# Shaping a nanobody against ADP-ribose pyrophosphatase

The starting design is a 122-residue nanobody whose three binding loops, the CDRs, gather around a loop of its target, ADP-ribose pyrophosphatase. Every structure and binding effect described here is computed rather than measured.

Target sequence: MGRRCRMGEFPRPALTADAALVRHGDTGWEILLVKRGRPPFAGRWALPGGFVDEYEPPEDAARRELEEETGIRFDGPLALVGVYGGPGRDPRGWTVSVVFAGIADADDLGAATAGDDADDAAWHPLESVPDLAFDHADIVSDVRRWLGREQRV

Starting binder: EVQLVESGGGLVQPGGSLRLSCAASGFTSSLVSVGWFRQAPGQEREFVALITWRGGITDYEDSAKGRFTISRDNAKNTVYLQMNSLKPEDTGVYFCAAKEYKEGPTEEYDYWGQGTQVTVSS

Computed backbone of the complex, before any changes:
């Protein structure tokens, strides 16, 4: 374009996508989490996820961030859990997150390995998750409800 | 633009308490979050606590958790840091910082106060 068009006069949130990957372990359901290494919420656990890239579908962003942060390539179905945009949920700025969930086969998974931006990656009992960053405790509650529906199909 | 003025620092005995205040003025409707940082002589500024301007979500660095409480008074546009069970290692200059809304979230803070001295000693 040879001339700058003044588009987008409306305020816009940043978009993130998170992946809630669950599996049935030996003692019950588990969820994959990453431990944040930097503020905000350093030392707290979170769902794998991050900012959606330019022109990137949110589901693709969730898969990409999952692999980048945990080393796990998940190619199975992802279902929409919800969209989370409560004011002040992210101290870095105005964000909205689209959250997807998937069920992994425990036999097909490698060991989780934290990526460059996280201190750790690990499977946690879904019923007793550690302290979570942002609004992810509310999100995990919704994931538990989603999983309950999937098991009744 | 936003201006931040800290107050409430001082000298206190170990185990004592202080309440820091950060009064925000100017165009505060654009703020995303307010945080407290501290700096001991010869050290880098360290994150202490933050609160989101809307929603009131808080975060604390590990040594502050359980001892410090950050809060906001919406009517006064003031953020407080209640510091209990103070230790000599809490000594330093405490800075209030604010992050303004921008396209694209960042970890950087845009406005800084001048700081208030907290000294914890016998």
């Amino acid at each position: 374009m040879g001339r700058r068009c003044r588009m987008g006069e409306f305020p816009r949130p940043a978009l993130t996508a998170d992946a809630a990957l669950v599996r049935h372990g030996d003692t019950g359901w588990e969820i994959l989490l990453v431990k944040r290494g930097r503020p905000p919420f350093a030392g707290r656990w979170a769902l794998p996820g991050g900012f959606v890239d330019e022109y990137e579908p949110p589901e693709d962003a969730a898969r990409r961030e999952l692999e980048e942060e945990t080393g796990i390539r998940f190619d199975g179905p992802l279902a929409l859990v919800g969209v989370y945009g409560g004011p002040g949920r992210d101290p870095r700025g105005w964000t909205v997150s689209v959250v997807f969930a998937g069920i992994a086969d425990a036999d097909d998974l490698g060991a989780a390995t934290a990526g460059d931006d996280a201190d750790d990656a690990a499977w946690h009992p879904l019923e007793s998750v550690p302290d979570l960053a942002f609004d992810h405790a509310d999100i995990v509650s919704d994931v538990r409800r989603w999983l309950g529906r999937e098991q009744r199909v | 633009e936003v201006q931040l003025v800290e107050s409430g620092g001082g000298l206190v005995q170990p185990g004592g308490s202080l309440r820091l205040s950060c009064a925000a003025s100017g165009f505060t409707s654009s703020l995303v979050s307010v945080g407290w940082f501290r700096q001991a002589p010869g050290q880098e500024r360290e994150f202490v606590a933050l609160i989101t301007w809307r929603g009131g979500i808080t975060d604390y660095e590990d040594s502050a958790k359980g001892r410090f409480t950050i809060s906001r008074d919406n009517a006064k546009n003031t953020v407080y840091l209640q510091m209990n069970s103070l230790k000599p290692e809490d000594t330093g200059v405490y800075f209030c910082a604010a992050k303004e809304y921008k396209e694209g979230p960042t970890e950087e803070y845009d406005y800084w106060g001048q700081g208030t001295q907290v000294t914890v000693s016998s």

Numbering runs sequentially along each chain and follows no antibody scheme. The binder's V32, S33, L50 and T52 surround target P91, while binder D59 hydrogen-bonds to the backbone of target F41. In CDR3, P105 rests among target A14, F51, R92 and G93, and E103 and E107 form salt bridges with target R12 and R38, respectively.

Each variant is made from, and compared with, the best design so far, called the parent sequence.

## R54I/D59L

Binding is modelled for the R54I/D59L variant, and the result is a large loss relative to the parent sequence. Binder R54 originally lies against target P87, with a backbone hydrogen bond to target G88. Leucine at 59 cannot reproduce aspartate's bond to target F41, a plausible cost, but the variant has no reliable placement and the replacements cannot be judged separately.

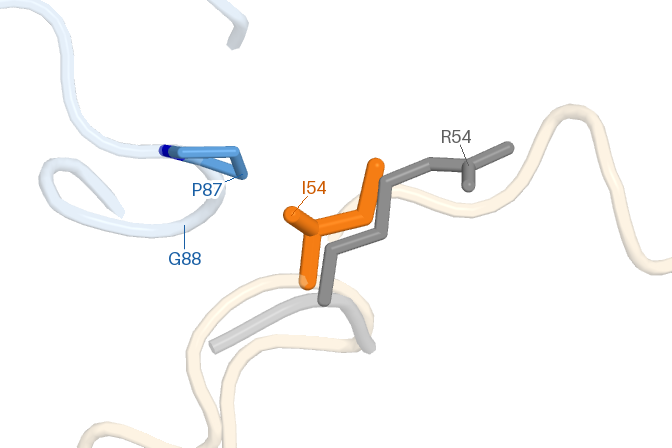
R54I laid onto the parent's pose near target P87 and G88, with the old side chain gray, the new one orange and target residues blue. Throughout, dashed lines are the polar contacts of just the one model drawn; the text goes by what most predictions agree on, which may be fewer bonds.

## S33Y/P105D

In the S33Y/P105D variant, predicted recognition of the target is far poorer. The binder's small S33 hydrogen-bonds to the backbone of target P91, where tyrosine may not fit. Aspartate at 105 would bring a charge against nonpolar target A14 and F51. Both explanations are inferences, since no dependable complex emerges.

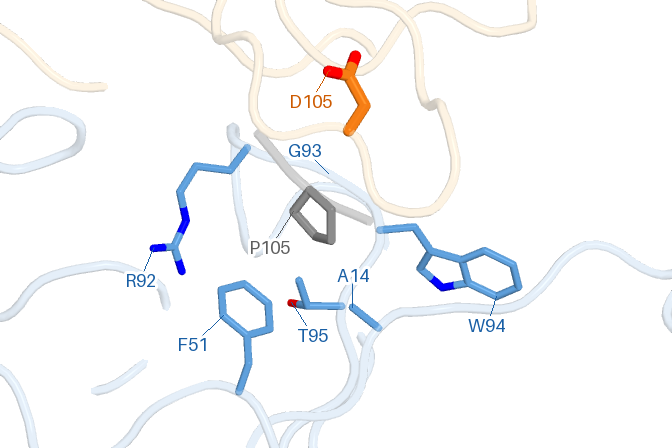
P105D laid onto the parent's pose among target A14, F51, R92 and G93.

## D59Y/P105T

The binder bearing D59Y/P105T is predicted to underperform the parent sequence by a wide margin. Its position on the target becomes uncertain. Tyrosine removes the carboxylate that bonds to target F41, and threonine brings a hydroxyl where proline's ring meets target F51. Either could be responsible.

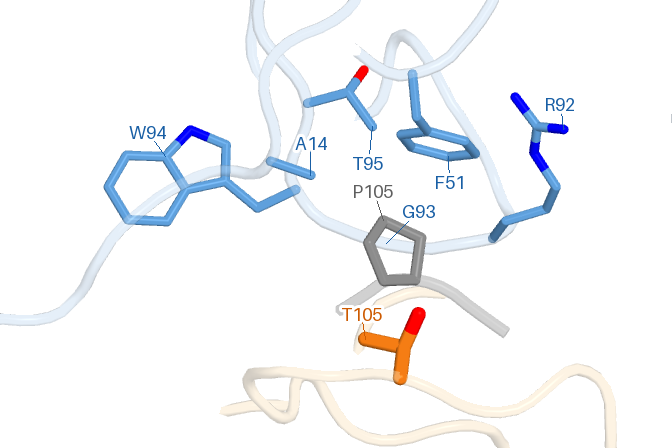
P105T superimposed on the parent's pose beside target A14, F51, R92 and G93.

## S33W/K99W

When introduced into this binder, S33W/K99W impairs predicted binding. Binder W33 gives up serine's hold on target P91 and meets target R92 instead, while W99 keeps lysine's contact with R92 and adds target F51. The binder sits differently, suggesting that the original arrangement cannot accommodate both large rings.

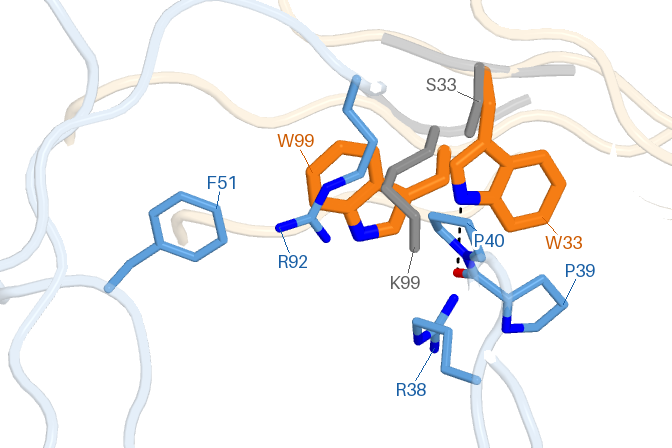
S33W/K99W near target R38, P39, P40, F51 and R92, with the old binder laid onto the new pose.

## V32P/P105I

The computed verdict on V32P/P105I is a loss. Binder I105 retains proline's partners and adds target T95, but P32 loses valine's contacts with target P91 and G93. Hydrogen bonds from binder R54 to target G88 and from binder Y101 to target R12 also disappear. Proline's constrained backbone may disturb CDR1, although its effect is not isolated.

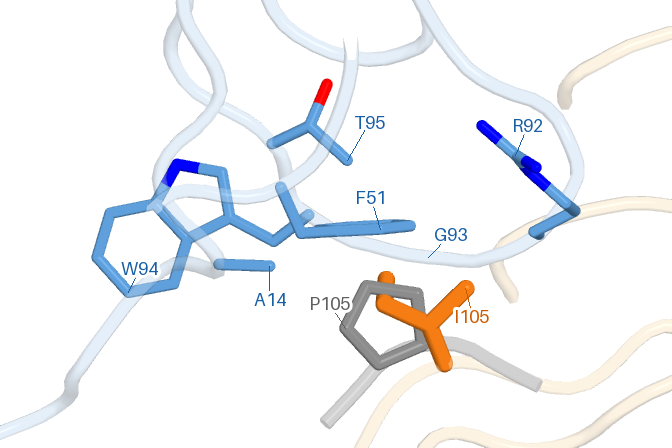
P105I among target A14, F51, R92, G93 and T95.

## T52N/R54W

For T52N/R54W, modelled binding falls far below that of the parent sequence. Binder T52 normally touches target G88 and P91 and hydrogen-bonds to the G88 backbone, with binder R54 alongside. A longer polar group and a bulky ring may spoil this close fit, but the variant's placement is too uncertain to tell.

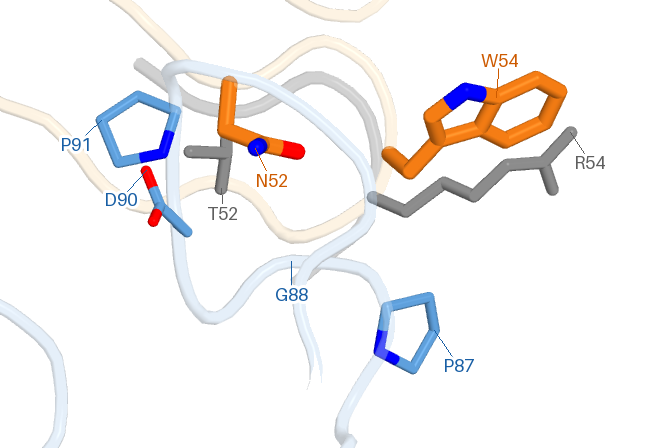
T52N/R54W beside target P87, G88, D90 and P91.

## L50V/W53I

In the L50V/W53I variant, predicted recognition is better, and it becomes the parent sequence. Binder V50 touches target P91 as leucine does, and neither residue at 53 makes a lasting contact. Some interactions even vanish, including the salt bridge from binder K65 to target D131. The contacts do not explain this gain.

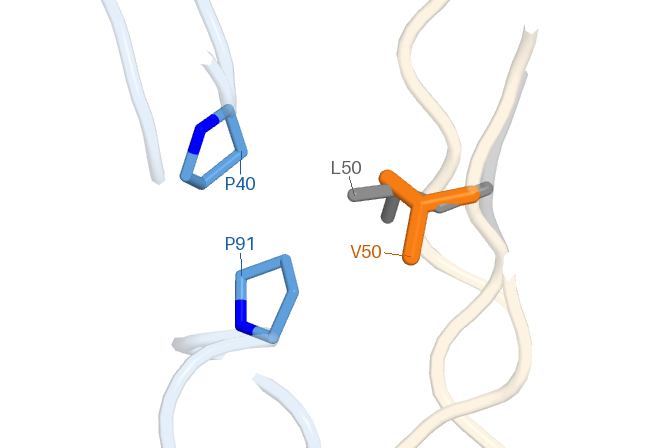
L50V next to target P40 and P91.

## S33T/G104Y

The binder bearing S33T/G104Y is predicted to perform like the parent sequence, which is retained. Binder T33 preserves serine's hydrogen bond and contact with target P91, suggesting that a small hydroxyl-bearing residue suits this position. Binder G104 only grazes target A14, and tyrosine there finds no steady partner.

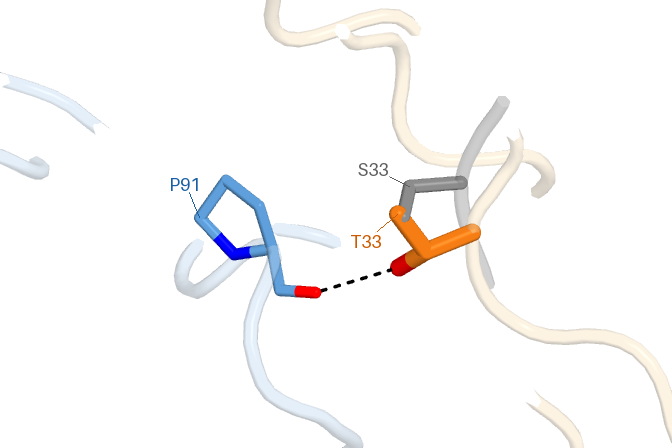
S33T against target P91.

## S29F/P105V

Introducing S29F/P105V weakens predicted binding. Binder position 29 has no lasting contact before or after. V105 keeps target F51, R92 and G93 but loses A14 and T95, and binder S33 lets go of target P91. Valine may seat CDR3 less well than proline, and new contacts from CDR2 apparently do not compensate.

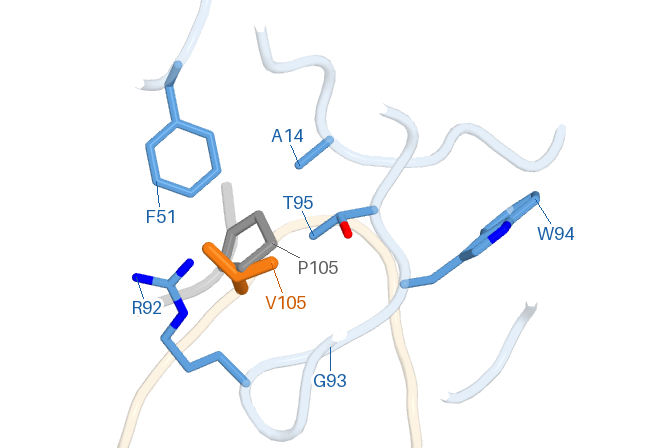
P105V with target A14, F51, R92, G93 and T95.

## D59V/Y101S

The prediction for D59V/Y101S is a large loss, with no trustworthy bound arrangement. Valine's side chain cannot hydrogen-bond to target F41, and serine lacks the ring that binder Y101 lays against target W94. Leucine, tyrosine and valine at 59 all accompany large losses, which points to a need for aspartate, though each comes with a second replacement.

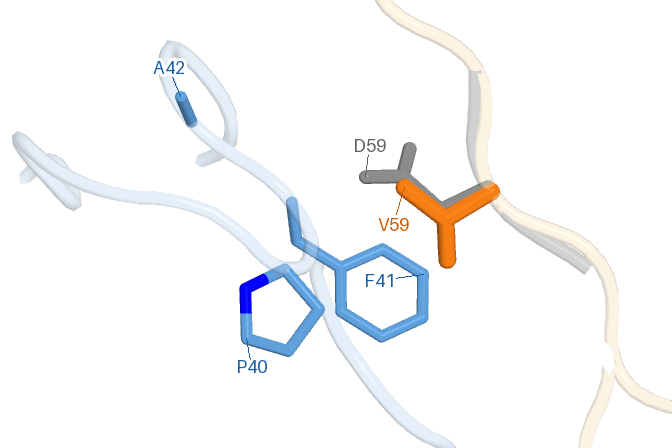
D59V laid onto the parent's pose near target P40, F41 and A42.

## S30R/K99I

Modelling S30R/K99I gives a gain in binding, and both replacements are carried forward. Binder R30 brushes target C5, whereas serine has no steady partner. I99 keeps lysine's contact with target R92, and binder Y101 gains target P11. Removing a positive charge beside an arginine may help, provided the substitute is compact, since tryptophan here accompanies a loss. R30 could also contribute.

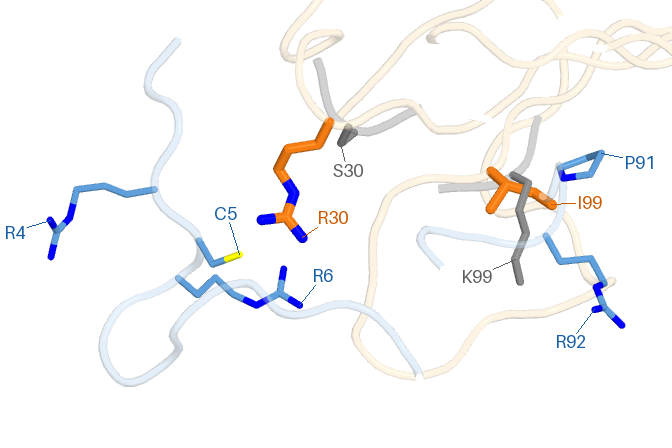
K99I and S30R with target R4, C5, R6, P91 and R92.

## S29D/G104Y

In the S29D/G104Y variant, computed recognition improves, making this the parent sequence. Neither binder position holds a steady contact before or after, and the salt bridge from binder E103 to target R12 is lost, so the contacts offer no explanation. G104Y also appears in the neutral S33T/G104Y variant, which hints at a role for D29 without establishing one.

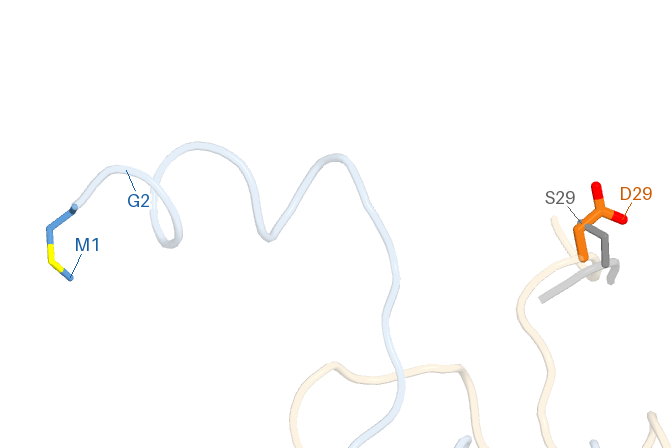
S29D with target M1 and G2.

## I57N/Y101L

The binder bearing I57N/Y101L is expected to match the parent sequence, and it is not adopted. Binder N57 turns a simple contact with target G88 into a hydrogen bond to its backbone. L101 gives up tyrosine's interactions with target P11 and R12 and scarcely reaches W94, while binder T106 and E107 gain polar bonds to target R92. These changes may offset one another.

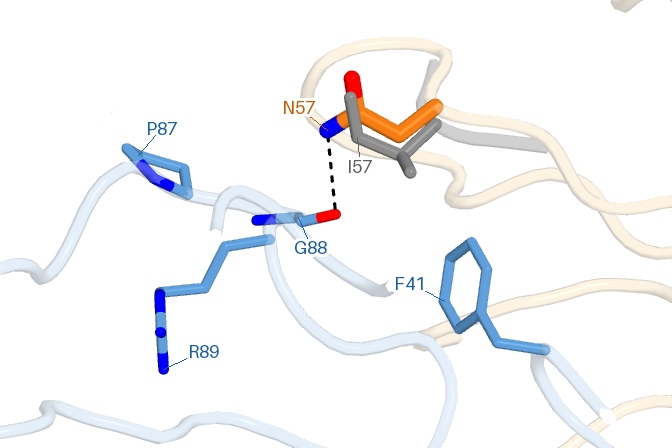
I57N near target F41, P87, G88 and R89.

## E103Q/T106P

When introduced, E103Q/T106P impairs modelled binding. Both binder positions touch the target only lightly before and after, but their neighbours suffer: P105 loses target G93, and E107 loses its contact with target R92 and its salt bridge, which in this parent is with target R36. Proline may reshape CDR3, or losing a negative charge may reduce attraction to this arginine-rich surface.

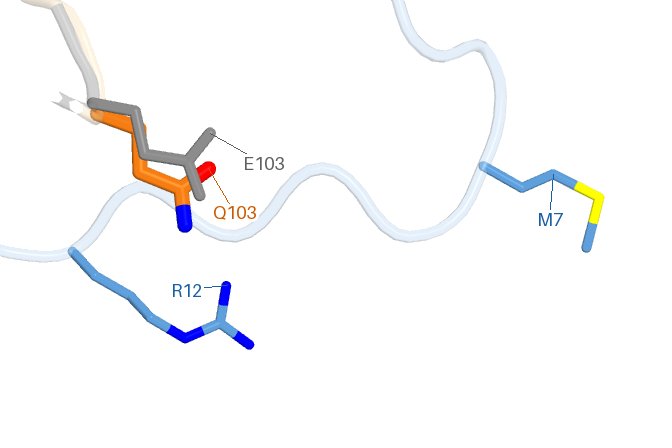
E103Q beside target M7 and R12.

## Y101F/E107K

The computed verdict on Y101F/E107K is a large loss. Binder F101 still meets target W94 but loses target P11 and the hydrogen bond to target R12. K107 exchanges the salt bridge with target R36 for a position near the like charge of target R38. Because leucine at 101 is tolerated in another pairing, charge reversal is the likelier cause.

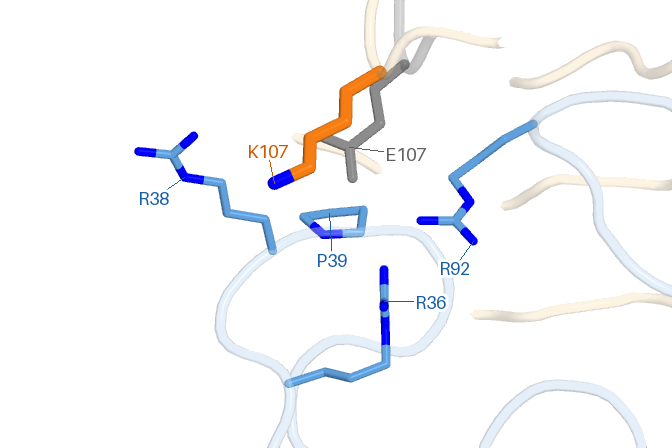
E107K among target R36, R38, P39 and R92.

## V50L/I99K

For V50L/I99K, which restores two starting residues, predicted binding falls below that of the parent sequence. Binder L50 reaches target P40 as well as P91, and K99 touches target R92 as isoleucine does. More contact is therefore not necessarily better: leucine may crowd the site, or lysine may bring back repulsion.

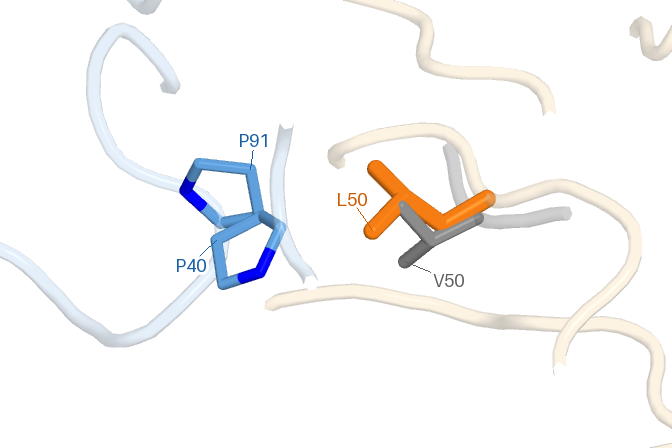
V50L next to target P40 and P91.

## V50L/R54S

In the V50L/R54S variant, predicted recognition is poorer. Binder S54 keeps arginine's contact with target P87 and its backbone bond to target G88, while L50 again adds target P40. Every comparison involving position 50 favors the design with valine, suggesting that the shorter side chain fits better, although none changes it alone.

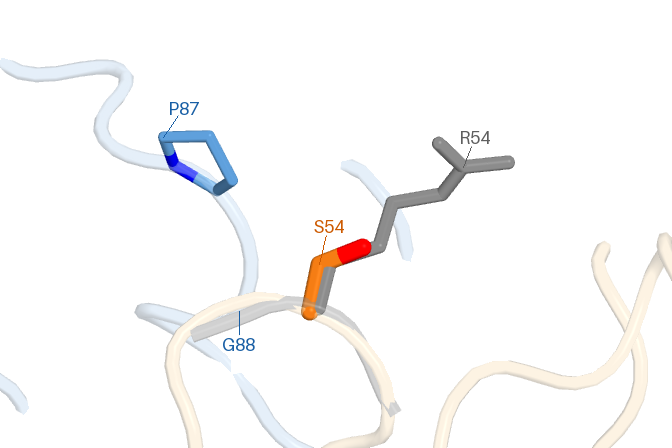
R54S beside target P87 and G88.

## The resulting design

The best design carries S29D/S30R/L50V/W53I/K99I/G104Y. It is predicted to bind far better than the starting design, and its interface is modelled with confidence.

Final binder: EVQLVESGGGLVQPGGSLRLSCAASGFTDRLVSVGWFRQAPGQEREFVAVITIRGGITDYEDSAKGRFTISRDNAKNTVYLQMNSLKPEDTGVYFCAAIEYKEYPTEEYDYWGQGTQVTVSS

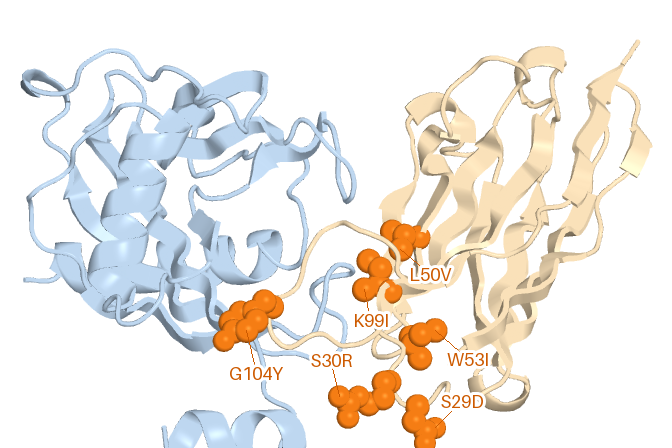
The whole final complex, with the target pale blue, the binder pale orange and side chains that differ from the start as orange spheres.

## What this target wants from a binder

The predictions favor a close fit around the target loop from P87 to W94. On the binder, this means small hydroxyl-bearing residues at 33 and 52 to bond with the backbone of target P91 and G88, and compact nonpolar residues at 32, 50 and 99 against target G93, P91 and R92.

Around that core, they favor binder D59 bonding to target F41, P105 nestled against target A14 and F51, and an acidic residue at 107 facing the target's arginines. Binder Y101 engages target P11, R12 and W94, although leucine is tolerated alongside N57. The replacements retained at 29, 30, 53 and 104 make little or no contact, and their contributions remain unexplained.

The predictions disfavor bulky rings at binder position 33, new prolines at 32 or 106, a positive charge at 107, and replacing T52, R54, D59 or P105. Since all replacements come in pairs, each of these preferences is an inference from the overall pattern.